# Reading a minibinder interface on a TrpR-like protein, one mutant at a time

The starting design is a 90-residue, three-helix minibinder that rests its second and third helices against the target, a TrpR-like protein (YerC/YecD) from the Parcubacteria group. Since all structures and binding effects here come from model predictions, experiments might tell a different story.

Target sequence: MPRSKPQHMSLQERNKLLEEFWITLALLKNKNSIRNFLKDLLSETEAVMLARRLKIAELIHAGWSYDKIERKMHTSPATIASVHAWLDGGFGGYLESIMKLKEWKRERDRRGGADTKN

Starting binder sequence: SSDEERAKAYEFFRERLEEKMEAARKYVKKNAASSESREAALEFVERASKVMAFMIDLGEKHAVKVKEFEKVLEEEFKEFLEALREIVSQ

The two are predicted to dock like this:
Amino acid sequence: MPRSKPQHMSLQERNKLLEEFWITLALLKNKNSIRNFLKDLLSETEAVMLARRLKIAELIHAGWSYDKIERKMHTSPATIASVHAWLDGGFGGYLESIMKLKEWKRERDRRGGADTKN
Amino acid sequence: SSDEERAKAYEFFRERLEEKMEAARKYVKKNAASSESREAALEFVERASKVMAFMIDLGEKHAVKVKEFEKVLEEEFKEFLEALREIVSQ
């Protein structure tokens, strides 16, 4: 049996492992590749949990009240406050993602308007 | 009166946050395996402190029920401590 699993990872080993993970996500340049990778990696429950957090952040950014988000997402206001705090004080990843998603939706809606001619 | 009781609870959360973050800084300074590990761990502590302080402010602003808020805040503390120990043990 190989002895490649030490008791603790060094900081350098952890950083290298995480860096390769970030690079992997960046190299999967399309929705289908990212979906297939994440479906292999995550359980259905885990994937839904991540998607729910992104949606909550999107609704906060759009100015929805906590009450409205609670009813829409069936989540506690404490959870909403947690996501909100990460949106405002975290790494900026939620905001960047939301802005890109907003632009994608605008492009989709423009194309959908042009494509509704049957 | 219940508004004042909630405000006192959120003040307690702020005080507890400050105490826990100070303890975390001392833990890092005493136990980090390298200067690189210490720098990474201290940066992690400061980010976590900022985010959890925001969370407390938002919880109070939106009148989140104290018991529900405390549960989520304690989960954030738990995850923070687990991650910090991993960084420090490098």

Binder helix 2 follows the target helix that runs from P77 to G89. Binder V51 touches target A85, W86 and G89, with F54, M55 and L58 continuing along that helix and R47 lying against target F91. Farther along, binder H62 meets target Y66, and V64, in the following loop, covers target P77 and A78.

From helix 3, binder V72 touches target A78 and binder E76 hydrogen bonds to target S82. At the binder's tail, E86 and Q90 reach target R14 and L11, respectively.

Each mutant is built on the running best and compared with it. Mutations always refer to binder residues.

## 1. V72->Q

With V72->Q, predicted affinity is essentially unchanged. The valine in helix 3 touches target A78, and the longer glutamine keeps that contact while also reaching target S82. The position seems to have room for a neutral polar side chain, but the extra reach earns nothing, so the starting design remains the running best.

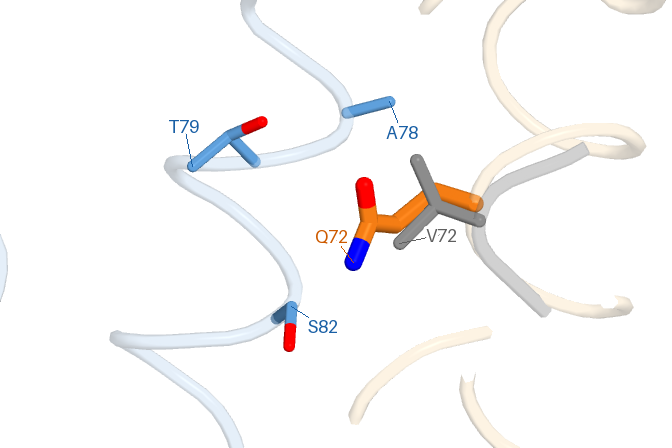
V72->Q beside target A78, T79 and S82, with the old side chain in gray, the new one in orange and target residues in blue. In every panel, a dashed line is a polar contact in that particular model; the discussion ignores those that don't recur across predictions.

## 2. E36->M/A40->G/E76->F

The combination E36->M/A40->G/E76->F is expected to reduce affinity. Positions 36 and 40, in helix 2, have no consistent contact with the target before or after. At 76, phenylalanine gives up the hydrogen bond to target S82 and leans on target W86 instead.

An aromatic contact may be poor payment for that bond. Glycine also tends to destabilize helices, though, so the blame cannot be assigned to one mutation. The set is dropped.

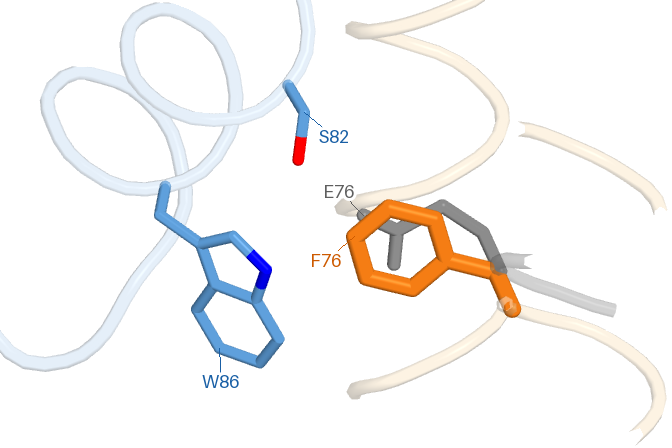
E76->F with target S82 and W86.

## 3. R47->A/E76->N/A83->V

Predicted affinity is much lower for R47->A/E76->N/A83->V, and the binder can no longer be placed reliably on the target. With no new contacts to read, we can only consider the old ones. Alanine removes most of the side chain that lay against target F91, and asparagine shortens and neutralizes the partner of target S82. A83 had no regular contact, although valine is less comfortable in a helix. Any of these could contribute, and none is kept.

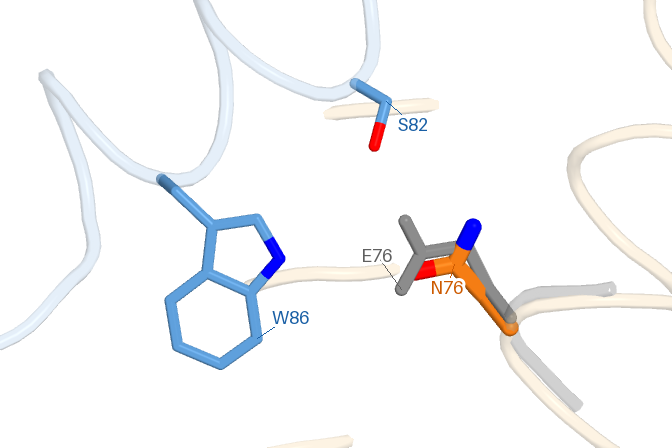
E76->N with target S82 and W86.

## 4. F54->Y

F54->Y leaves predicted affinity about where it was. The phenylalanine in helix 2 lies over target A85, D88 and G89. Tyrosine retains A85 and D88, loses G89 and adds a hydrogen bond to D88. Elsewhere, binder E86 picks up a contact with target N15, and binder S89 hydrogen bonds to that same residue.

These additions bring no net benefit, a reminder that more contacts need not mean a better design. F54 stays for now.

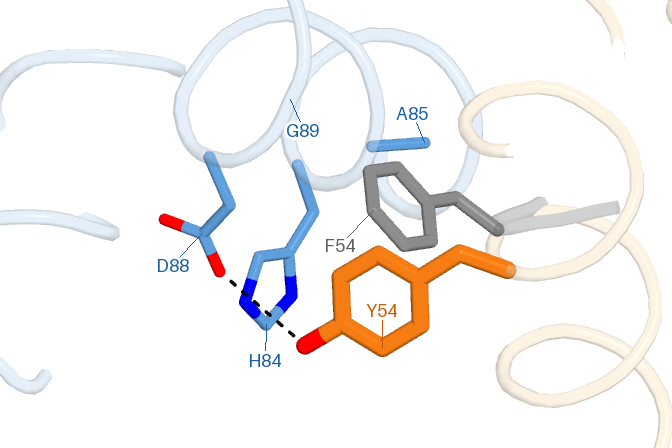
F54->Y among target H84, A85, D88 and G89.

## 5. L58->S

L58->S is expected to reduce affinity sharply, and no dependable bound arrangement emerges. The leucine sits in helix 2 against target H84 and A85. Serine is too short to cover the same surface and puts a hydroxyl where there was hydrocarbon. Because this is a single mutation, it is good evidence that the modelled complex depends on L58, probably for its nonpolar bulk. The leucine is retained.

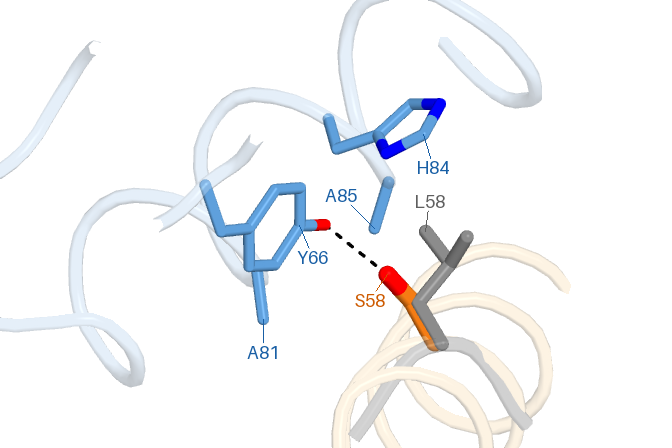
L58->S near target Y66, A81, H84 and A85.

## 6. E36->W/L58->I/Q90->Y

For E36->W/L58->I/Q90->Y, predicted affinity is far lower, and the binder's placement is too uncertain to give contacts. Originally E36 has no lasting partner on the target, L58 covers target H84 and A85, and Q90 touches target L11.

Isoleucine is as hydrophobic as leucine but branches closer to the backbone, so it may fit position 58 poorly. Two large aromatics arrive with it, however, which leaves that idea unproven. The starting design continues as the running best.

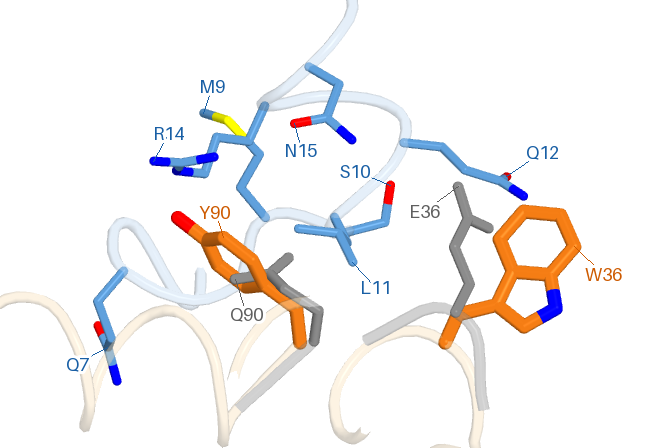
Q90->Y and E36->W, with target residues including M9, S10, L11, R14 and N15.

## 7. A83->M

A83->M makes no appreciable difference to predicted affinity. Neither alanine nor methionine at this helix 3 position engages the target consistently. Binder F54 loses its contact with target G89, apparently at little cost. A longer side chain is tolerated here but offers nothing, and it is not adopted.

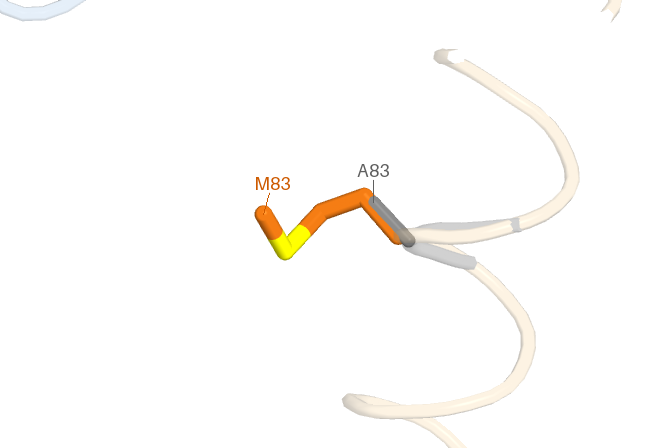
A83->M with the old binder laid onto the new pose and no target residue near enough to draw.

## 8. E68->R

Predicted affinity is lower with E68->R. The glutamate in helix 3 only grazes target S76, P77 and A78, whereas arginine settles against S76. A firmer contact therefore accompanies a poorer result, and the contacts do not explain why. One possibility is that negative charge suits this spot, since these target residues lie at the start of a helix, where acidic groups are often favorable. E68 stays.

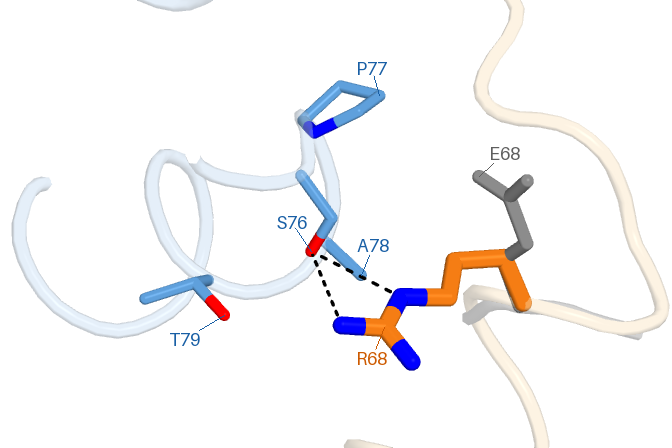
E68->R next to target S76, P77, A78 and T79.

## 9. V64->Y

A large drop in affinity is expected from V64->Y, which leaves the binder without a trustworthy position on the target. The valine, in the loop between helices 2 and 3, fits against target P77 and A78. Both present compact nonpolar surfaces that suit a small aliphatic partner. A tyrosine ring probably crowds them or distorts the loop, and the mutation is discarded.

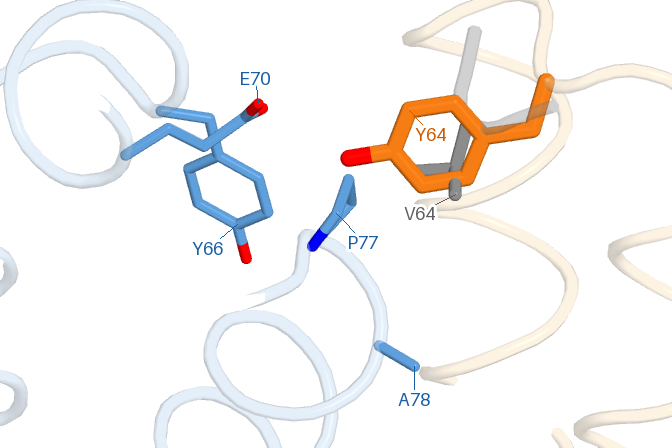
V64->Y with target Y66, E70, P77 and A78.

## 10. F54->H

F54->H is expected to enhance affinity. Histidine keeps the phenylalanine's contacts with target A85 and D88, lets go of G89 and hydrogen bonds to D88. A polar ring is a sensible match for a site with an alanine on one side and a carboxylate on the other.

Tyrosine made the same local contacts without a gain, so the hydrogen bond alone cannot be the explanation. The smaller ring may allow better geometry, or its capacity to carry positive charge may help. This mutant becomes the running best.

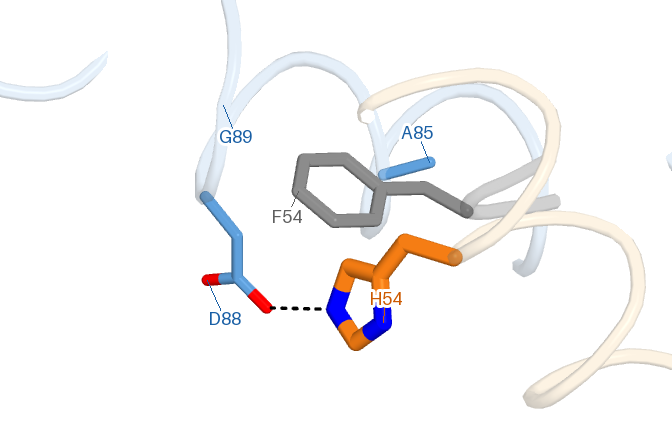
F54->H alongside target A85, D88 and G89.

## 11. R47->I

Adding R47->I to the H54 design gives about the same predicted affinity. Arginine lies against target F91, and isoleucine touches both F91 and G90 in that target loop. This suggests that position 47 can do its job with hydrocarbon surface and does not need a positive charge. With no gain from the swap, R47 is kept.

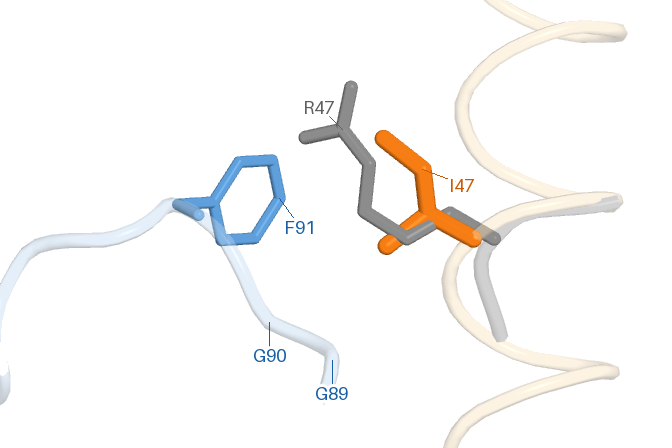
R47->I by target G89, G90 and F91.

## 12. Q90->S

Predicted affinity is higher with Q90->S. In the running best, the binder's terminal glutamine only brushes target N15. Serine instead nestles against target S10 and L11 and forms a backbone-to-backbone hydrogen bond with L11.

Since that bond uses main-chain atoms, the likely advantage of serine is its small size, which would let the tail approach closely. S90 joins H54 in the running best.

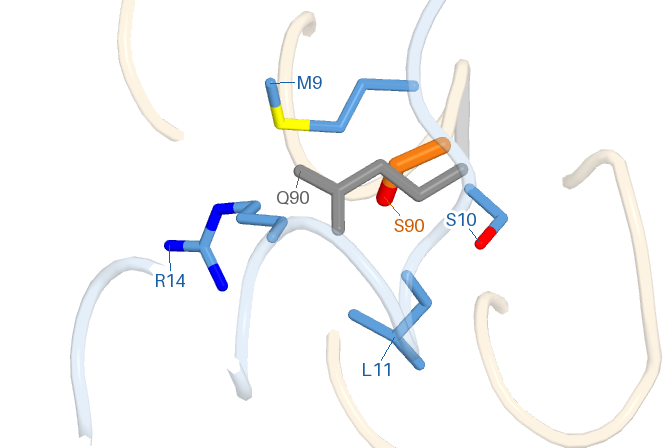
Q90->S near target M9, S10, L11 and R14, with the old binder laid onto the new pose.

## 13. E22->K/V72->E/E76->D

Together, E22->K/V72->E/E76->D are expected to reduce affinity. Position 22, in helix 1, stays out of the interface. Glutamate at 72 keeps the contact with target A78, extends to T79 and S82, and hydrogen bonds to T79. Aspartate at 76 preserves the bond to target S82.

The contacts look richer and so do not account for the loss. Placing two carboxylates a helical turn apart in the interface may be costly, and aspartate is a weaker helix former than glutamate. None of the mutations is carried forward.

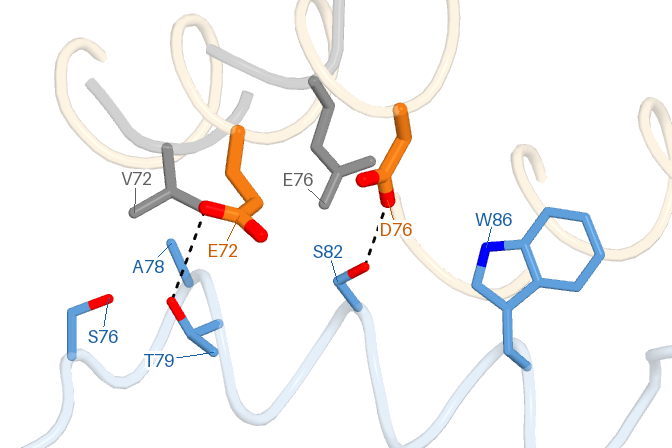
V72->E and E76->D facing target S76, A78, T79, S82 and W86.

## 14. M55->L/F69->L/V72->H

M55->L/F69->L/V72->H has a much lower predicted affinity. Methionine 55 touches target S82 and A85 in the running best, while leucine shifts to A81 and S82. The faint contacts of F69 with target A78 and A81 disappear, and histidine at 72 adds target S82 to the valine's A78.

Reshaping these neighboring side chains at once may spoil the fit against the target helix or the binder's own packing. Their separate effects are unknown, and the running best is unchanged.

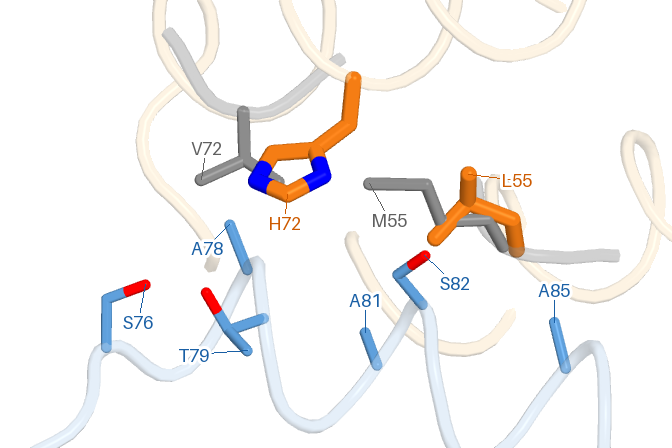
M55->L and V72->H with target S76, A78, T79, A81, S82 and A85.

## 15. A48->N/A63->K/S89->A

With A48->N/A63->K/S89->A, predicted affinity is higher. Asparagine at 48, in helix 2, reaches target W86, where alanine had no regular contact. Near the tail, S89 only skimmed target M9, and its replacement rests against target H8. Loop position 63 remains clear of the target, while binder M55 gains a contact with target A81.

The added contacts at 48 and 89 are plausible contributors, as is alanine's liking for helices, but no mutation is tested alone. All three enter the running best.

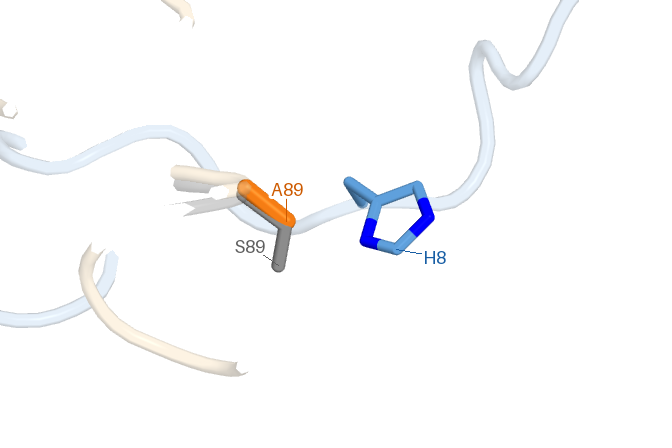
S89->A beside target H8.

## 16. F77->L

Predicted affinity holds steady with F77->L. Although this helix 3 position is next to binder E76, neither phenylalanine nor leucine makes a persistent contact with the target. The exchange of one hydrophobic side chain for another seems to go unnoticed at the interface, and F77 remains.

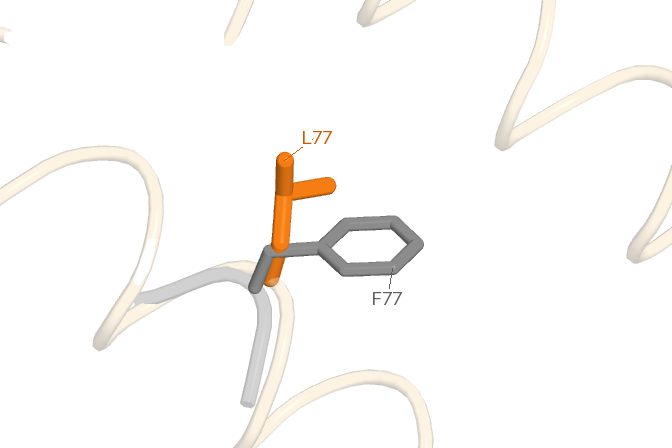
F77->L, with no target residue close enough to show.

## 17. E68->V

E68->V is expected to reduce affinity. Glutamate lightly touches target S76, P77 and A78, and valine keeps only slight contact with S76 and A78. Binder M55 also loses its contact with target A85.

Both arginine and valine have now fared worse at 68. That fits a preference for negative charge near the start of the target helix, although it does not prove one. The glutamate is kept.

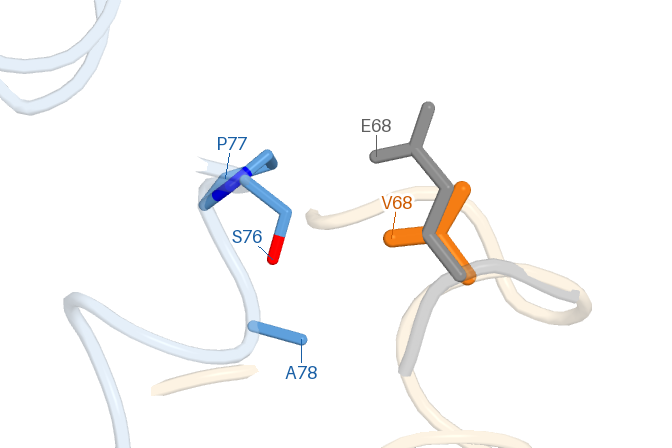
E68->V near target S76, P77 and A78.

## 18. E22->K

On its own, E22->K has no clear effect on predicted affinity. Neither side chain contacts the target consistently from helix 1. This points to the changes at 72 and 76 as the likelier cause of the loss in mutant 13, though the background has since changed. The mutation is not adopted.

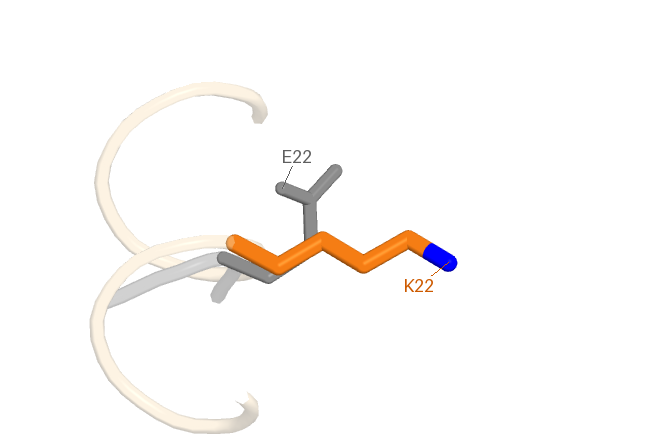
E22->K, with no target residue within drawing range.

## The final design and what this target wants

The overall best is mutant 15, which carries A48->N/F54->H/A63->K/S89->A/Q90->S. Its predicted affinity is much higher than that of the starting design, and its interface is modelled with confidence.

Final binder sequence: SSDEERAKAYEFFRERLEEKMEAARKYVKKNAASSESREAALEFVERNSKVMAHMIDLGEKHKVKVKEFEKVLEEEFKEFLEALREIVAS

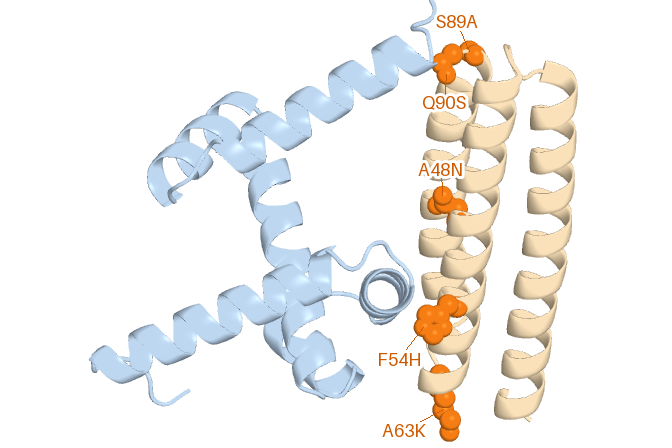
The whole final complex, with the target in pale blue, the binder in pale orange and side chains that differ from the start as orange spheres.

The predictions favor a well-fitted nonpolar strip along the target helix. Binder V51, M55 and L58 surround target A85, while V64 and V72 cover target A78. The clearest preferences are for leucine-like bulk at 58 and a compact side chain at 64. Position 47 needs to meet target F91, and either arginine or isoleucine serves, though arginine also hydrogen bonds to the backbone of target G90 in the final complex.

Around that strip, the predictions favor histidine at 54, bonded to target D88, and glutamate at 68, near the start of the target helix. A small residue at 90 appears to let the binder's backbone pair with target L11. Binder E76 on target S82, N48 on W86 and A89 on H8 are supported only by combined mutants, while binder H62 on target Y66 is retained but untested.

The changes to avoid are a small polar residue at 58, a bulky aromatic at 64, and arginine or valine at 68. Reworking 55, 69 and 72 together, or pairing acids at 72 and 76, also looks risky. Extra contacts alone are a poor guide on this target, where the predictions seem to reward side chains whose size and polarity match the surface they face.